Minibinder design against the cyanophage Pam3 baseplate plug protein gp18

The site on this gp18 domain-containing protein posed a mixed chemical problem: a binder had to cover methionine, isoleucine and phenylalanine side chains on the target's strands while accommodating the amides, arginines and backbone groups of nearby loops. All structures and outcomes here were computed, not measured, with binding judged from models of each complex.

Target sequence: MAQYLKIDLVEKYNNSYSVILEEVEYRIEIKYNRRNDGWYLSFYDPQTYDLDADDNSDSMILGGKKLMPNQNILWRSNDDRLPTGVLAPMDTTRSENPAPVSLDNLGTSKQYELIYFTRQQVIDSQDG

Starting 88-residue binder: SNFEIAPEGLQDGLFVVIARDKEKDETQFFLVKFSEKSGLSPEEQKQFVKEVFKEAKSLEEAKEAAKNLVEKAKKEGIKISVSHFESN

Here is the predicted structure of the unmutated complex.
């Protein structure tokens, strides 16, 4: 049986904290952008991330990925440091009203929850 | 209706089937990955998944549909893998 992880927001606009994904620690930022009413996620190397710095671009593994409904934000990223699963905002309530991921609809018990699906535990037609 | 199920595209060749039991407030996911040489367009891949899962009317039937999808893909020579995820 496979496990998934819900990644909760802890602040209204700017979230920065560590997570462990498949036994690897990451620093993530989940930040709201008022100009386009959108949420953006970045991954950082926790070993080089500086909590006191204004600029952590040198620690960045994946930068400024817009959260889109049901879309894997790790797709097309060929950096071996990134997790091997799938990270996407998922409509777990099965709302009849598809909407962009926005300020008020992302988070615990809201239309979209940010979910990490671990690398597969498979029901195979061919290979595992 | 108290049970809803539908596939959504996560990326090229990867779909999630979202199965929701509204009465129990329970959601389960099935990730379906098609091989790079499936011979199917994105729309054909989505329809292939949808056709098998649309008959499911419960989370238990969705689990059986996932097994049936694997069997159907094998019969048709389409390489897929399916991963089942449950909520707590």
């Amino acid at each position: 049986m496979a496990q998934y992880l819900k990644i909760d927001l802890v602040e209204k606009y700017n979230n920065s904290y560590s997570v462990i994904l498949e036994e690897v620690e990451y620093r993530i930022e989940i930040k709201y952008n008022r100009r386009n009413d959108g949420w953006y996620l970045s991954f950082y190397d926790p070993q080089t991330y500086d909590l006191d710095a204004d600029d952590n671009s040198d620690s960045m593994i994946l930068g400024g990925k817009k959260l889109m409904p049901n879309q894997n934000i790790l797709w097309r990223s060929n950096d071996d440091r990134l997790p091997t699963g799938v990270l996407a905002p998922m409509d777990t309530t099965r709302s009849e009203n598809p909407a962009p991921v926005s300020l008020d609809n992302l988070g615990t018990s809201k239309q979209y929850e940010l979910i990490y699906f671990t690398r597969q535990q498979v029901i195979d037609s061919q290979d595992g | 209706s108290n049970f809803e199920i539908a596939p959504e595209g996560l990326q090229d060749g990867l779909f999630v089937v979202i199965a929701r039991d509204k009465e129990k407030d329970e959601t389960q996911f099935f990730l379906v990955k098609f091989s790079e040489k499936s011979g199917l367009s994105p729309e054909e891949q989505k329809q292939f998944v949808k056709e098998v899962f649309k008959e499911a009317k419960s989370l238990e039937e969705a689990k059986e549909a996932a097994k049936n999808l694997v069997e159907k893909a094998k019969k048709e020579g389409i390489k897929i893998s399916v991963s089942h995820f449950e909520s707590n």

In the starting model, binder Val16, Ile18, Phe29 and Leu31 covered a patch comprising target Met90, Ile115 and Phe117. The binder's first strand ran beside target Asn70 to Trp75, and its fourth strand met both ends of the target chain. Each variant was made from the template, meaning the best design so far, and all mutations were in the binder.

1. The mutation p.Gln11Gly gave a far poorer predicted binder. In the first strand, Gln11 had hydrogen-bonded to target Asn72 and rested against Trp75. Glycine, which has no side chain for either contact and may also have loosened the strand, left the complex without a reliable model.

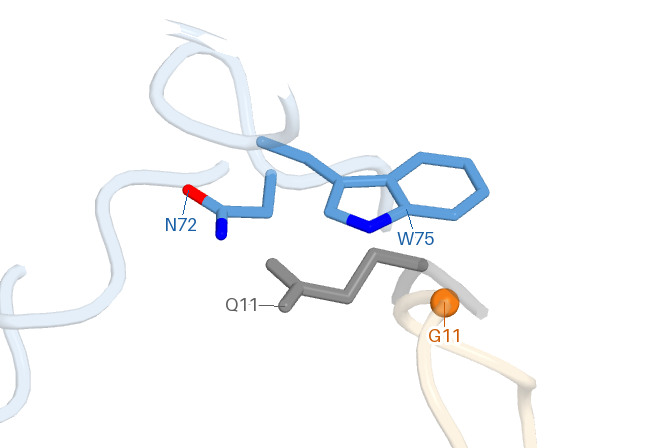
The p.Gln11Gly site, with the old side chain in gray, the new residue in orange and target Asn72 and Trp75 in blue. These views use one predicted model apiece and draw its polar contacts as dashes; a bond that most other predictions lack is treated as absent in the text.

2. With p.Leu10Tyr, p.Val70Met and p.Ile80Thr, predicted affinity fell sharply. Leu10 had touched target Asn70 and Met90 and paired with the Asn72 backbone, while binder Val70 and Ile80 had met the target's C-terminal tail. The variant could not be placed confidently. Tyrosine may have been too bulky, but its effect was not isolated.

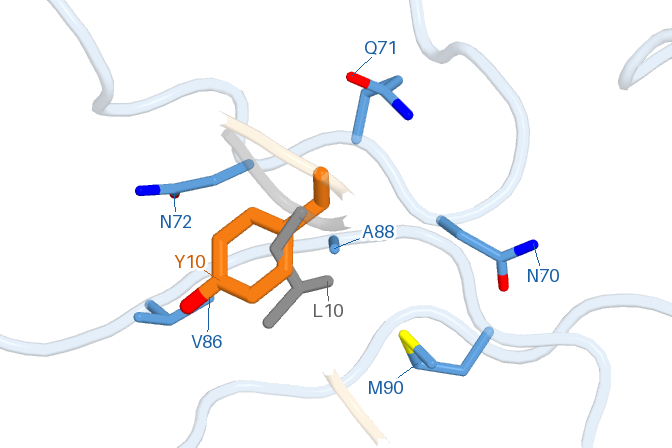
The p.Leu10Tyr site overlaid on the earlier pose, near target Asn70, Asn72 and Met90.

3. Combining p.Asp12Glu and p.Glu86Ser left predicted affinity about level. Both loop positions kept their partners, target Trp75 and Met1 respectively. New contacts with target Thr92, Thr93 and Val122 may have offset losses at Gln3 and Tyr4. The starting design remained the template.

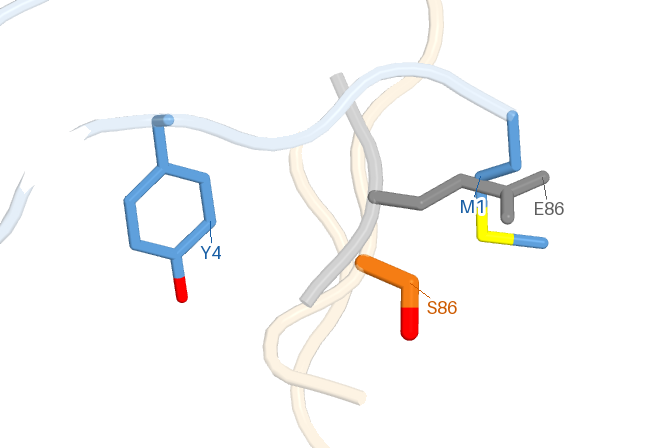
The p.Glu86Ser site beside target Met1 and Tyr4.

4. The pair p.Glu4Asn and p.Val70Leu made a better predicted binder. First-strand Asn4 settled against target Arg94, which glutamate had only grazed, while helical Leu70 gave up valine's contacts with target Ile123 and Ser125. The binder shifted, bringing its Leu14, Arg20 and Thr27 onto target Val122, Thr93 and Thr92 and lifting its Ile18 off target Met90. This reseating may explain the gain, though neither mutation could be credited alone. Both entered the template.

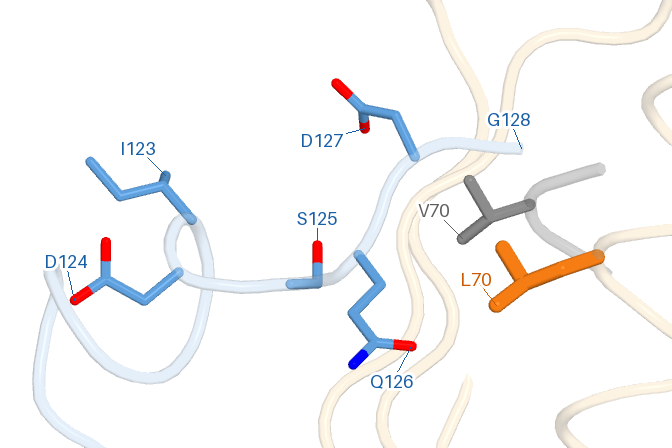
The p.Val70Leu site with target Ile123 through Gly128.

5. On its own, p.Glu86Ser was computed to be unfavorable. Glu86 had no stable partner in this template, whereas serine reached target Met1, so the contacts did not explain the decline.

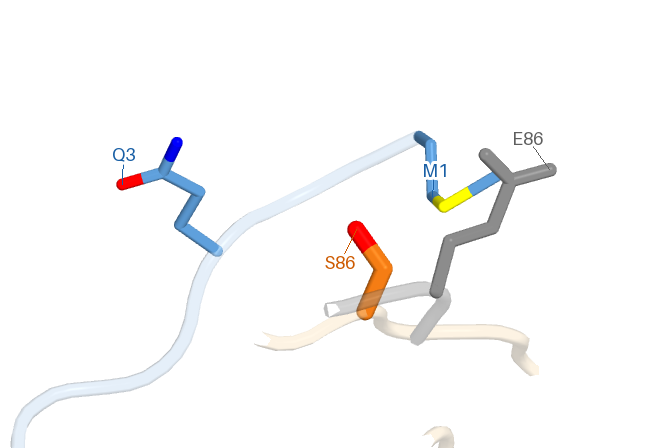
The p.Glu86Ser site with target Met1 and Gln3.

6. Together, p.Asn4Gln, p.Gln11Phe and p.Ser87Met were expected to reduce affinity greatly. Asn4 had leaned on target Arg94, Gln11 had engaged target Asn72 and Trp75, and Ser87 had skimmed target Tyr4. No dependable arrangement emerged, perhaps because phenylalanine cannot supply glutamine's hydrogen bond.

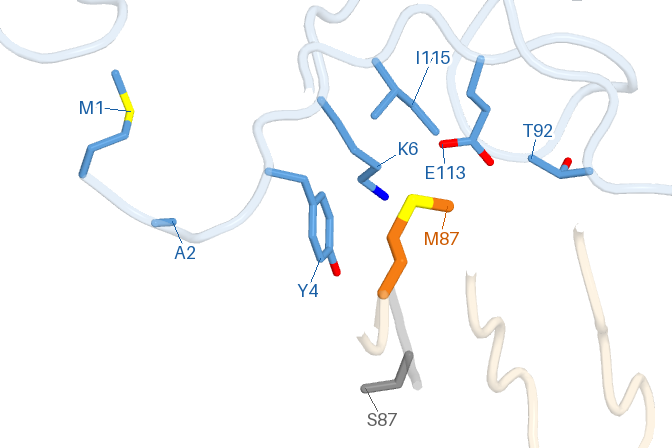
The p.Ser87Met site among target residues including Met1, Tyr4 and Lys6.

7. Predicted affinity dropped steeply with p.Gln11Gly and p.Asp12Lys, and the binding geometry became uncertain. In the template, Asp12 lay against target Trp75 and formed a salt bridge with Arg76. Lysine could repel that arginine, although losing the Gln11 side chain had been enough for a large decline in variant 1.

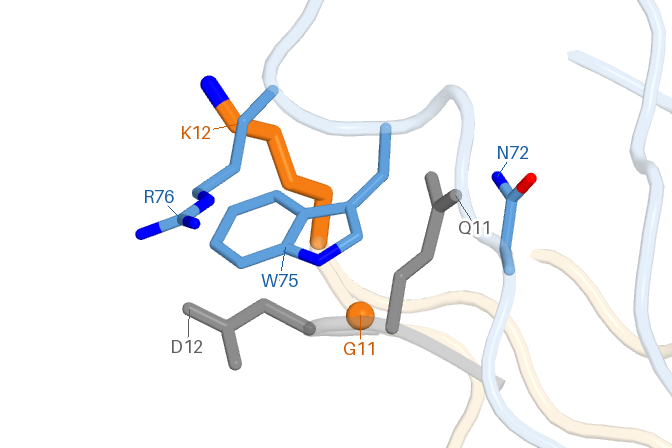
The p.Asp12Lys and p.Gln11Gly sites with target Asn72, Trp75 and Arg76.

8. The variant carrying p.Gln11Phe and p.Asp12Phe was a much poorer predicted binder, with no trustworthy placement. Aromatic rings might seem suited to target Trp75, but they could replace neither the hydrogen bond to Asn72 nor the salt bridge to Arg76. This target loop appeared to need a polar partner.

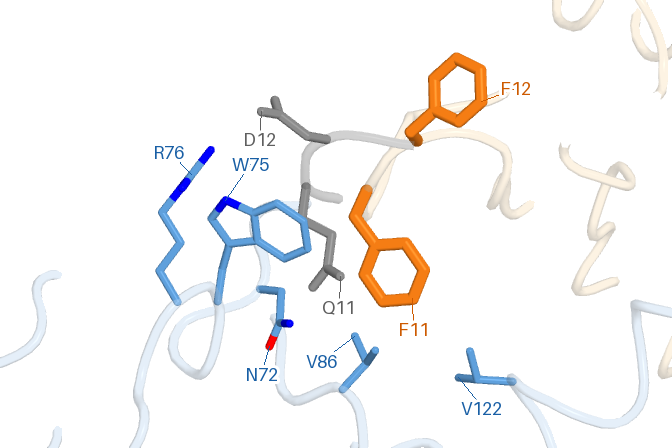
The p.Gln11Phe and p.Asp12Phe sites near target Asn72, Trp75 and Arg76.

9. Introducing p.Gln11Met, p.Leu31Asp and p.Glu86Asn was computed to be strongly unfavorable, and no convincing complex formed. Methionine lacked the Gln11 amide, and aspartate put a charge where third-strand Leu31 had covered target Phe117 and Val122. Either could have been costly, while Glu86 had no lasting contact to lose.

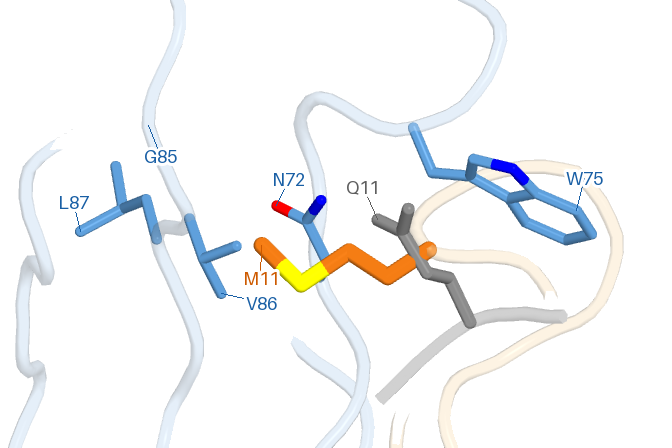
The p.Gln11Met site overlaid on the earlier pose, near target Asn72, Trp75 and Val86.

10. With p.Leu10His and p.Asn88Asp, predicted affinity fell far below the template's. Terminal Asn88 had only brushed target Tyr4 and Lys6, so the likelier cause was a polar ring replacing leucine against target Asn70 and Met90. The model was too uncertain to confirm this.

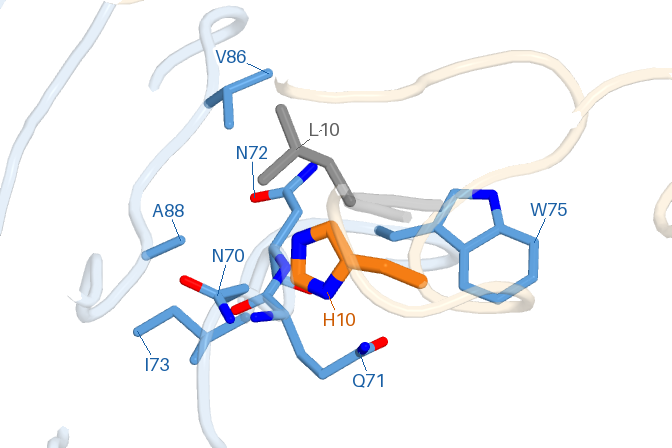
The p.Leu10His site overlaid on the earlier pose, near target Asn70, Asn72 and Trp75.

11. A poorer predicted binder resulted from p.Arg20Ser, p.Ile80Ser and p.Asn88Tyr. Ser20 traded arginine's packing against target Thr93 and Arg94 for a hydrogen bond to the Thr92 backbone. Previously unengaged, position 80 hydrogen-bonded to target Ser125, and Tyr88 met target Gln3 and Leu5. However, binder Phe29 and Leu31 lost target Ile115 and Val122, suggesting that peripheral gains did not repay disturbed central packing.

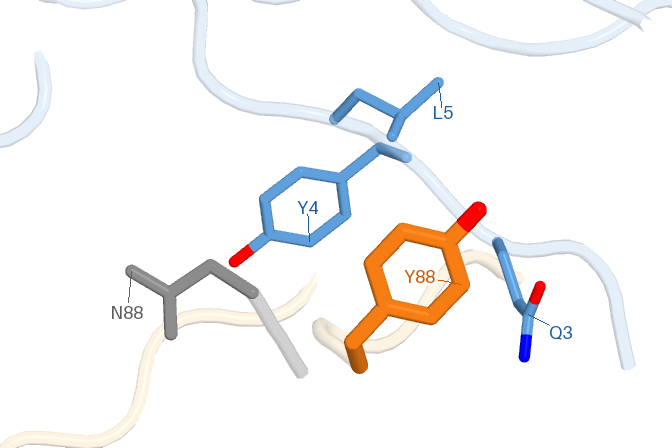
The p.Asn88Tyr site with target Gln3, Tyr4 and Leu5, the old binder overlaid on the new pose.

12. The mutations p.Phe29Thr, p.Leu70Ile and p.His84Lys were expected to reduce affinity severely. Third-strand Phe29 had spanned target Tyr4, Met90, Ile115 and Phe117, whereas threonine reached only Phe117. Binder Arg20 and Thr27 also lost contacts with target Thr92 to Arg94. Binder positions 70 and 84 made little or no contact before or after, so the missing ring was the probable cause.

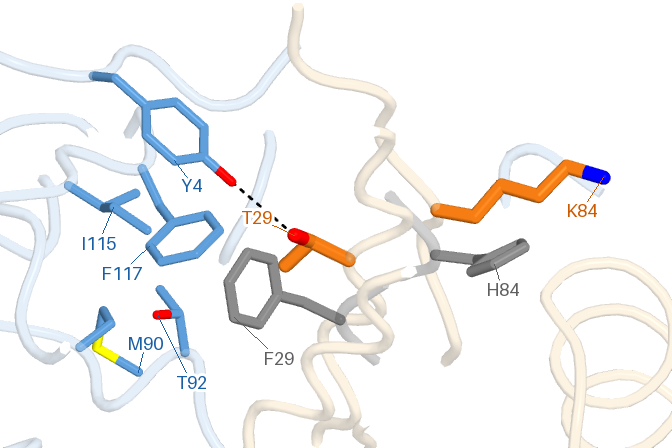
The p.Phe29Thr and p.His84Lys sites with target Tyr4, Met90, Ile115 and Phe117.

13. The single mutation p.Val16Phe sharply lowered predicted affinity. Second-strand Val16 had sat against target Met90, and with phenylalanine the binder found no well-defined position. The space was probably too tight for a ring.

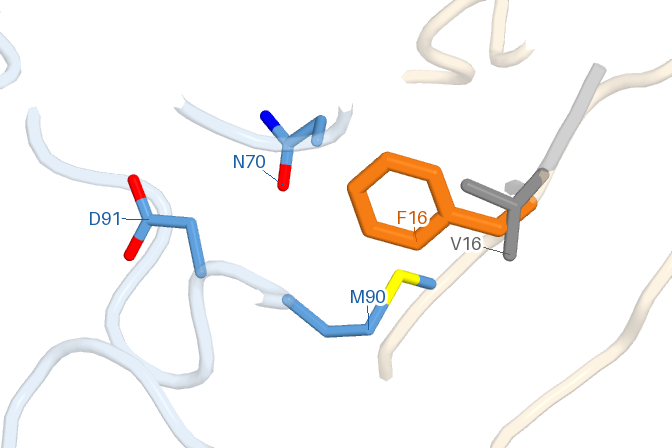
The p.Val16Phe site with target Asn70, Met90 and Asp91.

14. With p.Gly9Met, predicted affinity rose. Gly9 had made a backbone hydrogen bond to target Gln71, while methionine merely grazed Asn70, so the contacts did not account for the gain. Replacing a flexible glycine may have steadied the first strand. This variant became the template.

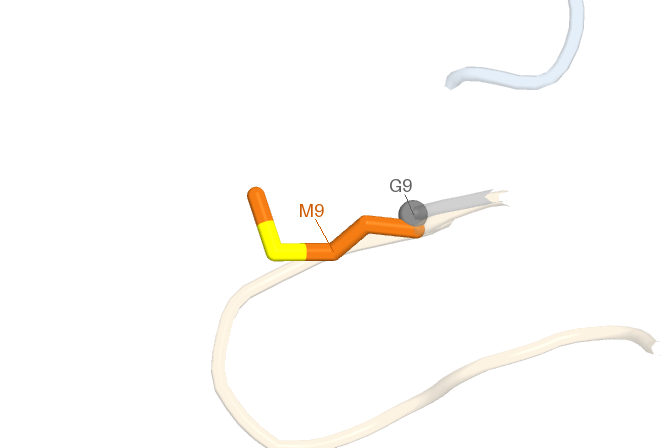
The p.Gly9Met site, with no target residue near enough to be drawn.

15. The combination of p.Gly13Asn, p.Val16Ala and p.Glu86Ser was computed to be favorable, and was carried forward. Loop position 13 stayed unengaged, and Ala16 largely withdrew from target Met90. Where glutamate had made only glancing contact, Ser86 lay against target Met1 and paired with the backbone of Ala2 and Tyr4. Binder His84 also engaged target Met1 and Ala2, while contacts with target Val122 and Ile123 were lost. The added backbone pairing plausibly helped, but given variants 3 and 5, any benefit of serine seemed to depend on the other mutations present.

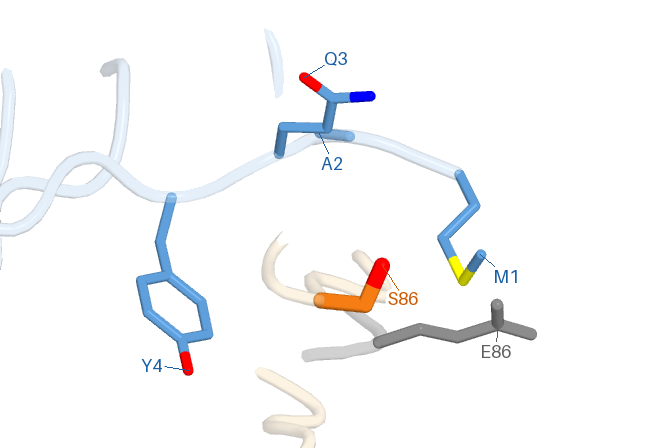
The p.Glu86Ser site with target Met1 through Tyr4.

16. Pairing p.Gln11Ile with p.Phe29Met produced a far poorer predicted binder whose placement was unresolved. Isoleucine could not reproduce glutamine's hydrogen bond to target Asn72, and flexible methionine probably covered target Tyr4, Met90, Ile115 and Phe117 less well than the ring had. The two effects could not be separated.

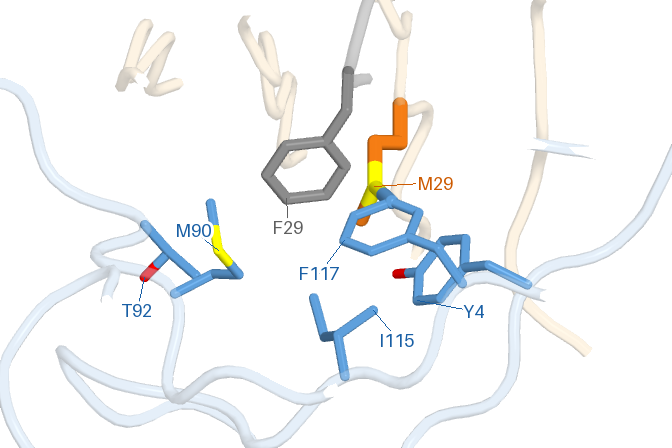
The p.Phe29Met site with target Tyr4, Met90, Ile115 and Phe117.

The best design was variant 15, a far better predicted binder than the start, with a confidently modelled interface. It carried p.Glu4Asn, p.Gly9Met, p.Gly13Asn, p.Val16Ala, p.Val70Leu and p.Glu86Ser.

Final sequence: SNFNIAPEMLQDNLFAVIARDKEKDETQFFLVKFSEKSGLSPEEQKQFVKEVFKEAKSLEEAKEAAKNLLEKAKKEGIKISVSHFSSN

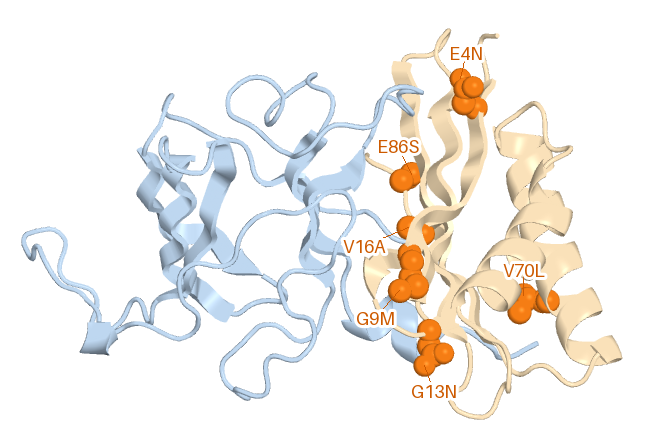
The final complex, with the target in pale blue, the binder in pale orange and side chains that differ from the start as orange spheres.

The predictions favored a nonpolar center, with binder Phe29 across target Tyr4, Met90, Ile115 and Phe117, flanked by binder Leu10 and Leu31. A small side chain, valine or alanine, suited binder position 16. At the polar edge they favored binder Gln11 against target Asn72 and Trp75, next to an acidic residue at position 12. The best model also had binder Asn4, Ile18 and Arg20 against target Arg94, methionine at binder position 9, and backbone pairing from binder His84 and Ser86 to the target's N-terminus.

The clearest things to avoid, each tested alone, were removing the Gln11 side chain and placing phenylalanine at position 16. Evidence from combined mutations also weighed against nonpolar replacements at binder position 11, polar rings at 10, lysine or phenylalanine at 12, loss of the ring at 29 and a negative charge at 31.